# Nanobody Variants Against an Arcobacteraceae DUF695 Protein

A phenylalanine in a loop marked the binding site on the target, a DUF695 domain-containing protein from Arcobacteraceae. Helical and strand residues made up much of the surrounding surface.

Target sequence: MVNLDEHWKLKETKNINQMLRVREYLEPMQIISNKNLVVIIHKFHVADDIMFPDASCLAFFASFEQNHLKQLENEKKLLLVAVDIFEGEMKFYIYCDDTKQCIHDCISYLKSNPLYSIDFEIYNHDDFKTYKKLLLI

Starting nanobody (VHH) sequence: EVQLVESGGGLVQPGGSLTLSCAASGSIDSFFLLAWYRQAPGKKRELVAGIFFGRFPFYMDSVKGRFTISRDNAKNSVYLQMNSLRAEDTAVYYCAAVDGSDPNGLYWGQGTLVTVSS

Modelled complex:
Amino acid sequence: MVNLDEHWKLKETKNINQMLRVREYLEPMQIISNKNLVVIIHKFHVADDIMFPDASCLAFFASFEQNHLKQLENEKKLLLVAVDIFEGEMKFYIYCDDTKQCIHDCISYLKSNPLYSIDFEIYNHDDFKTYKKLLLI
Amino acid sequence: EVQLVESGGGLVQPGGSLTLSCAASGSIDSFFLLAWYRQAPGKKRELVAGIFFGRFPFYMDSVKGRFTISRDNAKNSVYLQMNSLRAEDTAVYYCAAVDGSDPNGLYWGQGTLVTVSS
Repeated sequence: MVNLDEHWKLKETKNINQMLRVREYLEPMQIISNKNLVVIIHKFHVADDIMFPDASCLAFFASFEQNHLKQLENEKKLLLVAVDIFEGEMKFYIYCDDTKQCIHDCISYLKSNPLYSIDFEIYNHDDFKTYKKLLLI
Repeated sequence: EVQLVESGGGLVQPGGSLTLSCAASGSIDSFFLLAWYRQAPGKKRELVAGIFFGRFPFYMDSVKGRFTISRDNAKNSVYLQMNSLRAEDTAVYYCAAVDGSDPNGLYWGQGTLVTVSS
């Protein structure tokens, strides 16, 4: 069993109620093979006393991260480098070679619960620039 | 399937302290998230504090500096030390565990009532 926390850190940021986890080690072949960035975004309700997703939301996206994305990474289809929960948005930072296939593979799990909205942003040839900025926080 | 049982709730005066305990029926060592939620009357259940991967504690701003989450793997238990309690901390406190390997891997305790009142 791979211990995923061995290569991940919870970053201390200036922002209140931000939970930013960043992967601190990548294999060289992962960097060479995965030059495009897909950011998958779930927007959740924020209120005065509610600044974090509810537990059911967390369980659904924990399984996305720890099961679905991990399986796709083992198949060398993508690389999850960071997860950020802040101010009504849960963001998954995913590097890949084929952005269309990456989005398709992610949506196949995510649409199983249409209660949770999904948006995405595509940055072709990000070349790990965004990841490097997240590492420095 | 893991069962969670909370204990340690009660009546306490403002400024007082309580320790909540959550005993699990099995190993929770590798769980994605171990957390305390609370629900005040007429409000939605809200996160209070959590531990990612059993190693990274975090706190909502409303309790930071007053509450401490911890765990004891030998006892399969999670604790919430609550200090400097305020009337607005009055709620039923629930222990939650998210396995992370299964979308249905969310487990709740039945809750323990904390009342902060003079």

Residues were numbered sequentially along each chain, not by an antibody scheme. At the start, the binder's Leu47, Phe58 and Met60 gathered around that phenylalanine, target Phe52. The binder's CDR2 loop covered the target's strands, while CDR3 lay along the helical surface from Ala55 to Asn67.

All structures and effects on binding were computed by a model rather than measured. Each mutant was made from the best design so far, called the reference, and compared with it.

## 1. Gly100→Leu

Gly100, in the binder's CDR3, only brushed target Ala62, Ser63, Gln66 and Asn67. When it was replaced by leucine, predicted affinity fell sharply, and the starting design remained the reference. The mutant could not be placed on the target with confidence, so its contacts were unknown. There may have been too little room for a side chain.

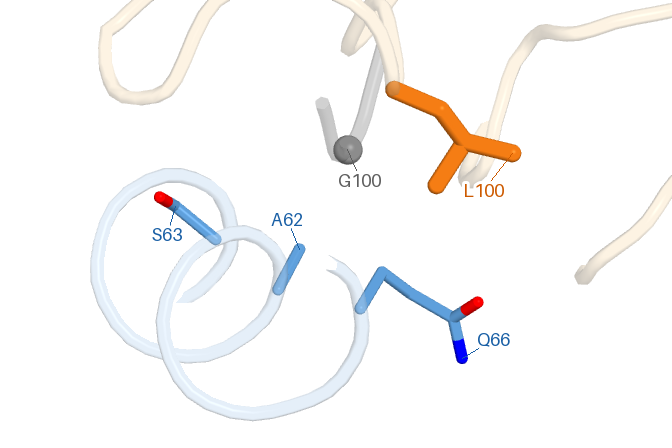
Gly100→Leu beside target Ala62, Ser63 and Gln66, with the old residue in gray, the new in orange and target residues in blue. In every panel, a dashed line is a polar contact in that particular model; only those that persist from model to model count as bonds in the text.

## 2. Leu106→Val

Valine replaced the CDR3 residue Leu106, which rested against target Ala55 and Ser56. The mutant outperformed the reference in silico and took its place.

Val106 kept both contacts. Elsewhere, binder Tyr37 hydrogen-bonded to the backbone of target Pro53, binder Pro103 formed a main-chain hydrogen bond with target Phe60, and binder Phe52 met target Phe52. The salt bridge from binder Lys43 to target Asp49 was lost. The shorter side chain may have let the surfaces settle closer together.

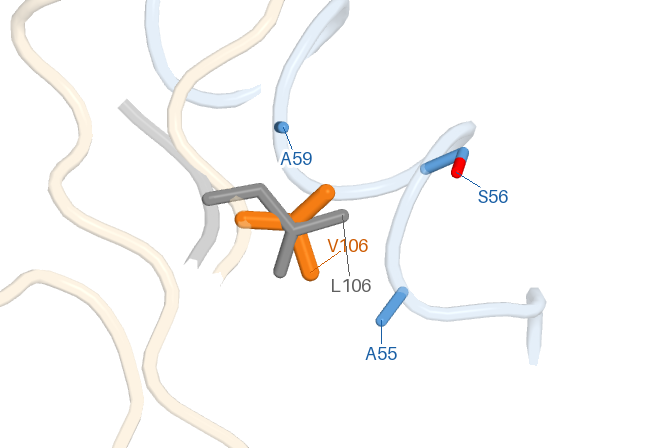
Leu106→Val with target Ala55, Ser56 and Ala59.

## 3. Gly100→Asn

Binder Gly100, still in light contact with target Ala62, Ser63, Gln66 and Asn67, was changed to asparagine. This replacement was predicted to destabilize the complex greatly and was dropped.

Asn100 lay against target Ala62 and Gln66 and made a backbone hydrogen bond to Asn67. However, binder Tyr37 lost target Pro53 and Ala55, and the two Phe52 rings parted. Accommodating the side chain apparently disturbed the fit elsewhere.

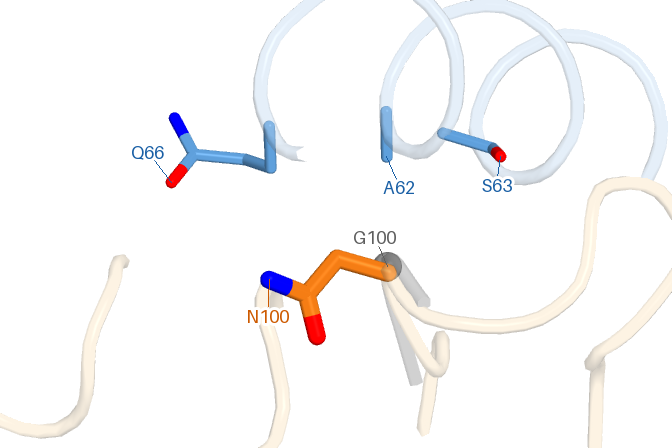
Gly100→Asn with target Ala62, Ser63 and Gln66.

## 4. Gly100→Val

Valine, compact and β-branched, was placed where binder Gly100 skimmed the same helical surface. Predicted affinity decreased steeply, and the reference stood.

Val100 contacted target Val2, Ala62, Ser63 and Gln66, and its backbone bonded to Asn67. Binder Ser101 lost its own bond to that asparagine, binder Tyr37 lost its bond to target Pro53, and the Phe52 rings again separated. The added local packing seemed to come at the expense of existing interactions.

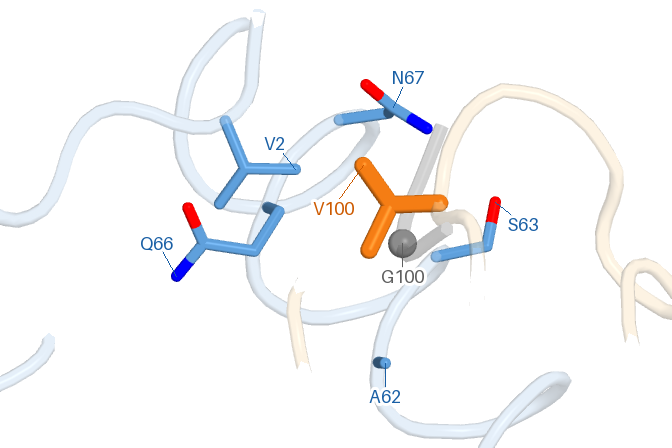
Gly100→Val with target Val2, Ala62, Ser63, Gln66 and Asn67.

## 5. Gly105→Met

Another CDR3 glycine, Gly105, grazed target Ala59 and was replaced by methionine. The mutant underperformed in silico and was set aside.

Met105 likewise only grazed Ala59. Binder Gly100 gained a backbone hydrogen bond to target Asn67, but the bond from binder Tyr37 to target Pro53 and the contact between the Phe52 rings disappeared. The long side chain probably perturbed the loop without finding a surface to cover.

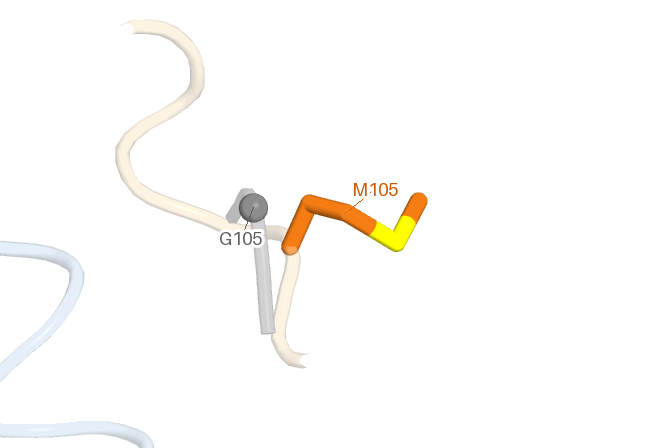
Gly105→Met, with no target residue near enough to be drawn.

## 6. Phe32→Val

In CDR1, Phe32 leaned on target Arg21 and Ala62. Its replacement by valine was predicted to boost binding, and the mutant, which also carried Val106, became the reference.

Val32 kept target Ala62 and exchanged Arg21 for Leu58. Its binder neighbor Leu33 now reached target Phe52 and Leu58, and binder Phe52 reached target Ile85. Binder Tyr37 lost target Pro53 and Ala55, and binder Asp61 lost target Ile16. Removing the bulky ring plausibly allowed a tighter hydrophobic cluster that outweighed these losses.

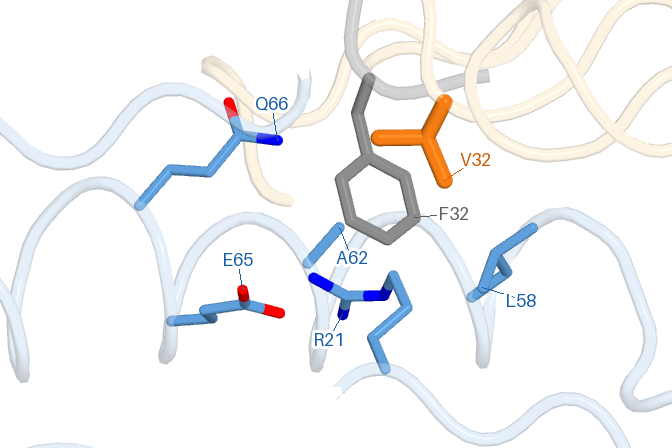
Phe32→Val with target Arg21, Leu58, Ala62, Glu65 and Gln66.

## 7. Phe52→Leu

The binder's Phe52, in CDR2, sat among target Met19, Phe52 and Ile85. With leucine in its place, predicted affinity fell far below that of the reference, which was retained.

Leu52 still touched target Met19 and Phe52 but not Ile85. Leucine preserved the hydrophobic character, so the position appeared to need the reach or flat face of the ring as well.

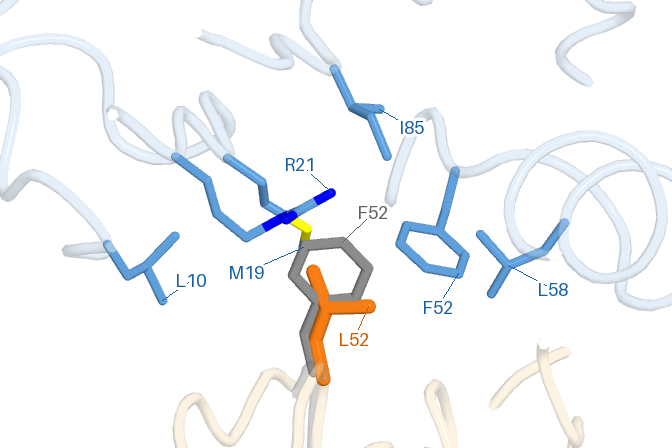
Binder Phe52→Leu with target Leu10, Met19, Arg21, Phe52, Leu58 and Ile85.

## 8. Gly100→Lys

Lysine replaced binder Gly100, which in the current reference shared a main-chain hydrogen bond with target Ser63. The replacement was predicted to diminish binding and was not kept.

Lys100 made only glancing contact with target Asn67, and the binder shifted on the target. Binder Phe53 gained target Ala62 and Gln66, and binder Phe52 traded target Ile85 for Leu58. Binder Val32 and Leu33 lost target Leu58 and Phe52, respectively. Making room for lysine probably loosened the hydrophobic cluster.

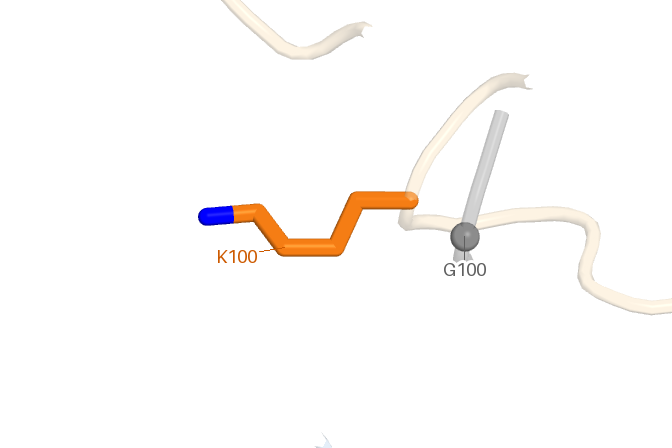
Gly100→Lys, with the old binder laid onto the new pose and no target residue near enough to be drawn.

## 9. Gly100→Ser

Binder Gly100, with its main-chain bond to target Ser63, was next changed to the small, polar serine. Predicted affinity decreased, so glycine stayed.

Ser100 pressed against target Ala62 and Gln66 and took over the backbone hydrogen bond to Asn67 from binder Ser101. New contacts elsewhere, including binder Asp29 with target Met1, did not compensate. Since even serine was unfavorable, the loop likely depended on the close approach or backbone freedom that glycine allows.

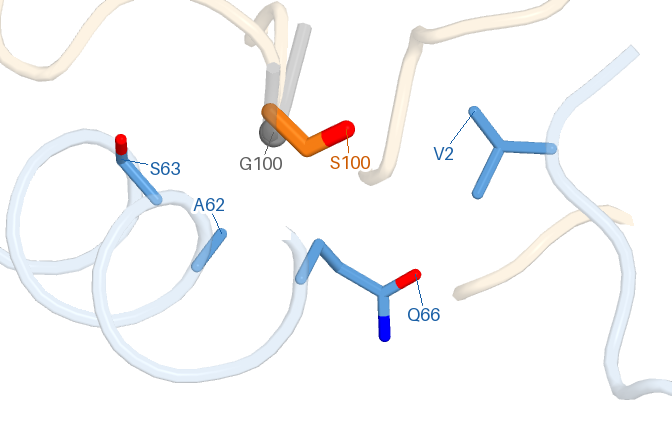
Gly100→Ser with target Val2, Ala62, Ser63 and Gln66.

## 10. Pro103→Tyr

Tyrosine replaced Pro103 of CDR3, which nestled against target Phe60 and Ser63 and shared a main-chain hydrogen bond with Phe60. The mutant underperformed by a wide margin in silico and was discarded.

Tyr103 retained only the packing against Phe60. Binder Ser101 lost its bond to target Asn67, while binder Phe52 and Phe56 lost target Ile85 and Met19, respectively. Proline's rigid ring may have held CDR3 in a shape that matched the helical surface.

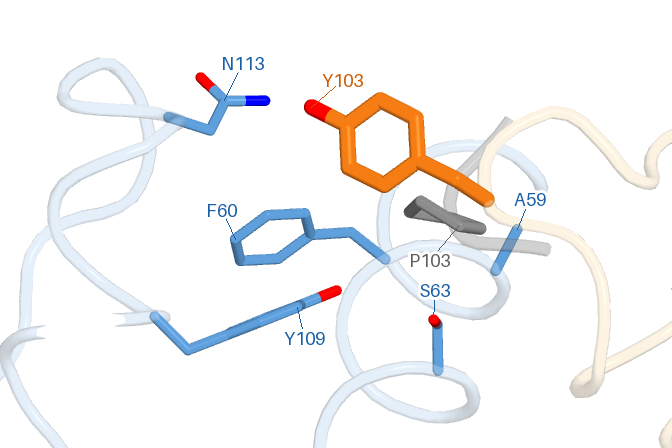
Pro103→Tyr with target Ala59, Phe60, Ser63, Tyr109 and Asn113.

## 11. Phe58→Leu

Phe58, in CDR2, contacted target Met19 and Phe52. Changing it to leucine left predicted affinity about the same, and the reference was kept.

The leucine held both partners and added target Ile50, while binder Phe52 gained target Leu58. An aliphatic side chain seemed able to cover this hydrophobic patch about as well as a ring.

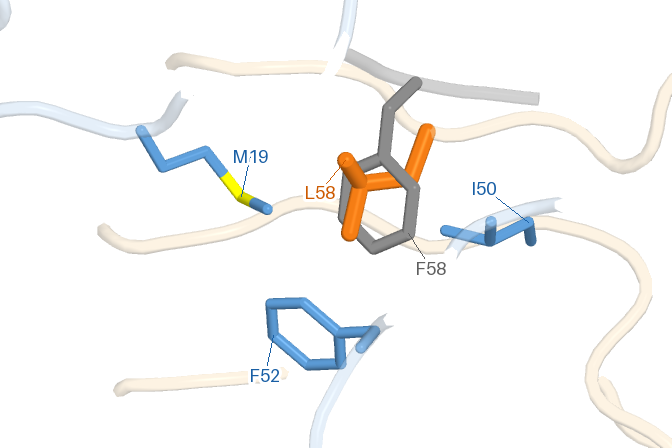
Phe58→Leu with target Met19, Ile50 and Phe52.

## 12. Arg55→Trp

Arg55 of CDR2, which made only marginal contact with target Leu4 and Trp8, was replaced by tryptophan. The change was predicted to destabilize the complex and was not carried forward.

Trp55 settled on target Leu10, and binder Phe52 gained target Leu58, so the contacts did not explain the result. A flexible, charged side chain may simply have suited this peripheral position better.

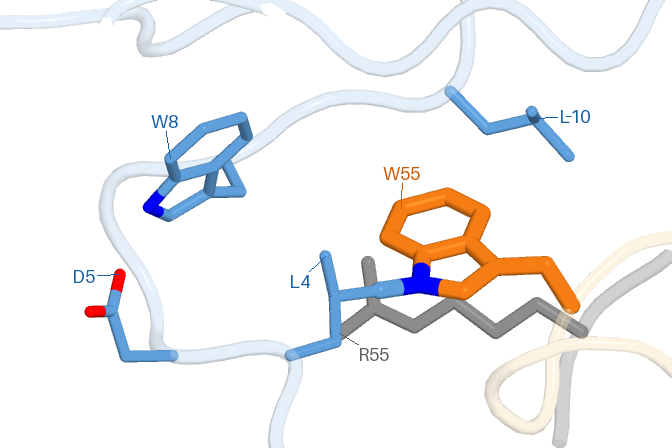
Arg55→Trp with target Leu4, Asp5, Trp8 and Leu10.

## 13. Asp102→Tyr

Tyrosine was introduced at Asp102, a CDR3 residue that scarcely met target Ala59 and Ser63. Predicted affinity fell sharply, leaving the reference unchanged.

Tyr102 made only faint contact with those residues and target Asn67, yet the binder moved. It gained contacts with target Ile50, Glu65 and Gln66, but binder Val32, Leu33 and Phe52 lost target Leu58, Phe52 and Ile85, respectively. Aspartate often supports tight turns, and here it may have shaped the loop that positioned the binder.

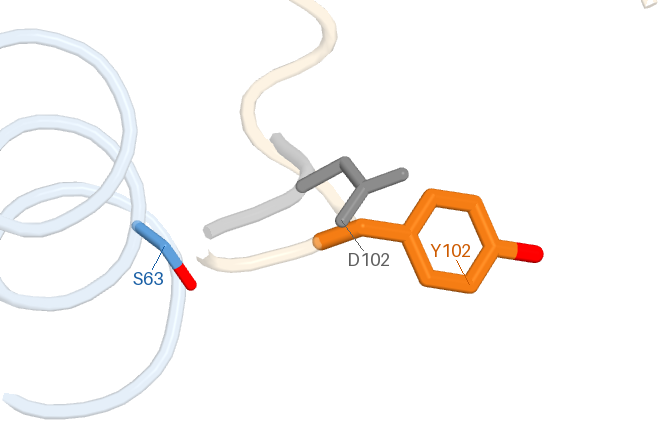
Asp102→Tyr with target Ser63.

## 14. Pro57→Leu

Leucine replaced Pro57, a CDR2 residue with no consistent target contact. Predicted affinity rose, and the mutant became the reference, adding Leu57 to Val32 and Val106.

Leu57 had no lasting contact with the target either, but the adjacent binder Phe56 gained target Asn17. The effect was presumably indirect, with release of the proline's backbone constraint letting nearby aromatic residues fit better.

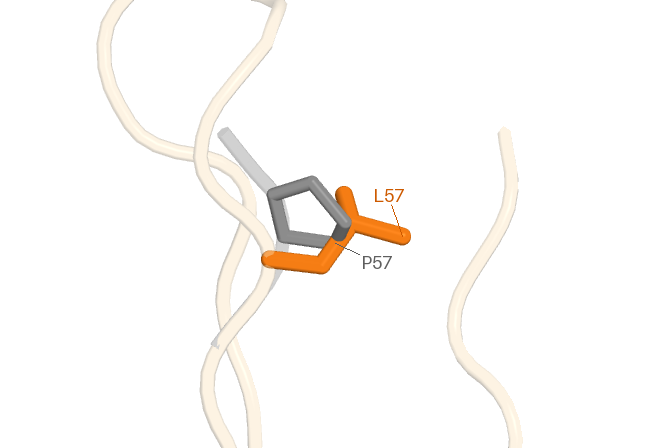
Pro57→Leu, with no target residue near enough to be drawn.

## 15. Phe52→Val

Binder Phe52, now surrounded by target Met19, Phe52, Leu58 and Ile85, was changed to valine. The replacement was predicted to diminish binding severely and was rejected.

Val52 reached only target Met19 and Phe52, and binder Phe56 lost target Asn17. As with leucine, a smaller aliphatic side chain probably left this hydrophobic pocket underfilled.

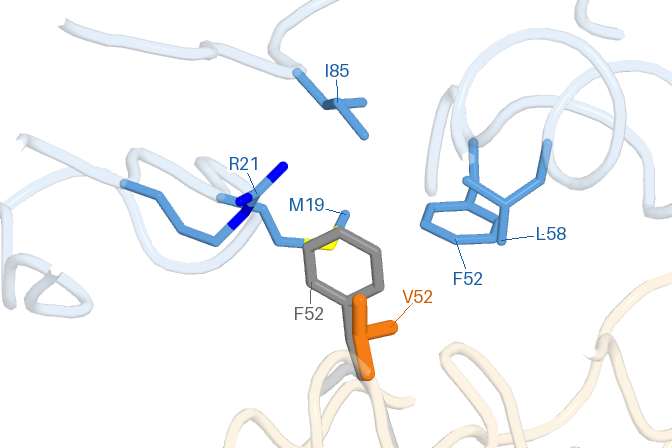
Binder Phe52→Val with target Met19, Arg21, Phe52, Leu58 and Ile85.

## 16. Phe56→Trp

Phe56 of CDR2 lay across target Leu10, Asn17 and Met19 and was enlarged to tryptophan. The mutant performed about as well as the reference in silico, and phenylalanine was retained.

Trp56 kept target Leu10 and Met19 and exchanged Asn17 for Leu20 and Arg21, while binder Arg55 also reached target Leu10. This strand surface appeared to accept either ring, with no clear benefit from the larger one.

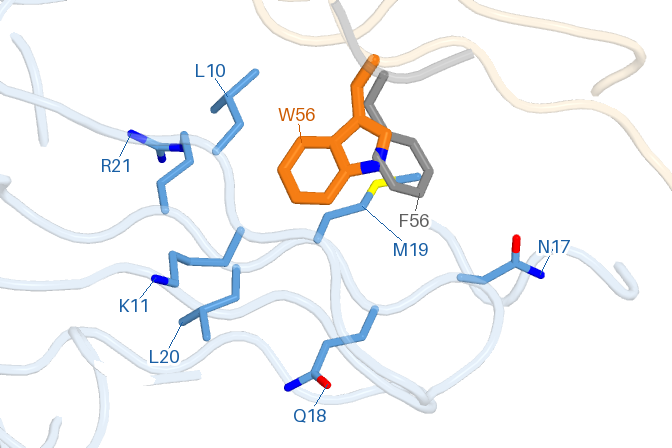
Phe56→Trp with target residues including Leu10, Asn17, Met19, Leu20 and Arg21.

## The resulting design

The best design overall was mutant 14, which combined Phe32→Val, Pro57→Leu and Leu106→Val. It far outperformed the starting nanobody in silico, and its interface was predicted with confidence.

Final sequence: EVQLVESGGGLVQPGGSLTLSCAASGSIDSFVLLAWYRQAPGKKRELVAGIFFGRFLFYMDSVKGRFTISRDNAKNSVYLQMNSLRAEDTAVYYCAAVDGSDPNGVYWGQGTLVTVSS

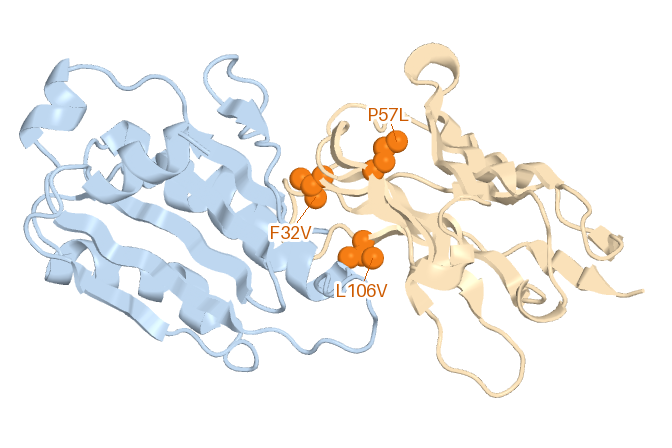
The final complex, with the target in pale blue, the binder in pale orange and the side chains that differ from the start as orange spheres.

## What the target wanted from a binder

The predictions favored close hydrophobic packing over target Met19, Ile50, Phe52, Leu58 and Ile85, supplied by binder Val32, Leu33, Leu47, Phe52, Phe58 and Met60. Binder position 52 strongly preferred phenylalanine to smaller aliphatic residues, whereas 58 accepted leucine and the nearby 56 accepted tryptophan. Valine was preferred to the larger original residues at 32 and 106, and leucine to proline at 57.

Along the helical surface, the predictions favored a compact CDR3. Binder Val98 and Val106 covered target Ala55, binder Pro103 lay on target Phe60, and the backbones of binder Gly100 and Ser101 bonded to target Ser63 and Asn67, respectively. They disfavored every side chain tried at binder position 100, tyrosine at 102 or 103, methionine at 105 and tryptophan at 55. Added bulk that disturbed this loop or the hydrophobic cluster was best avoided, even when it brought new contacts.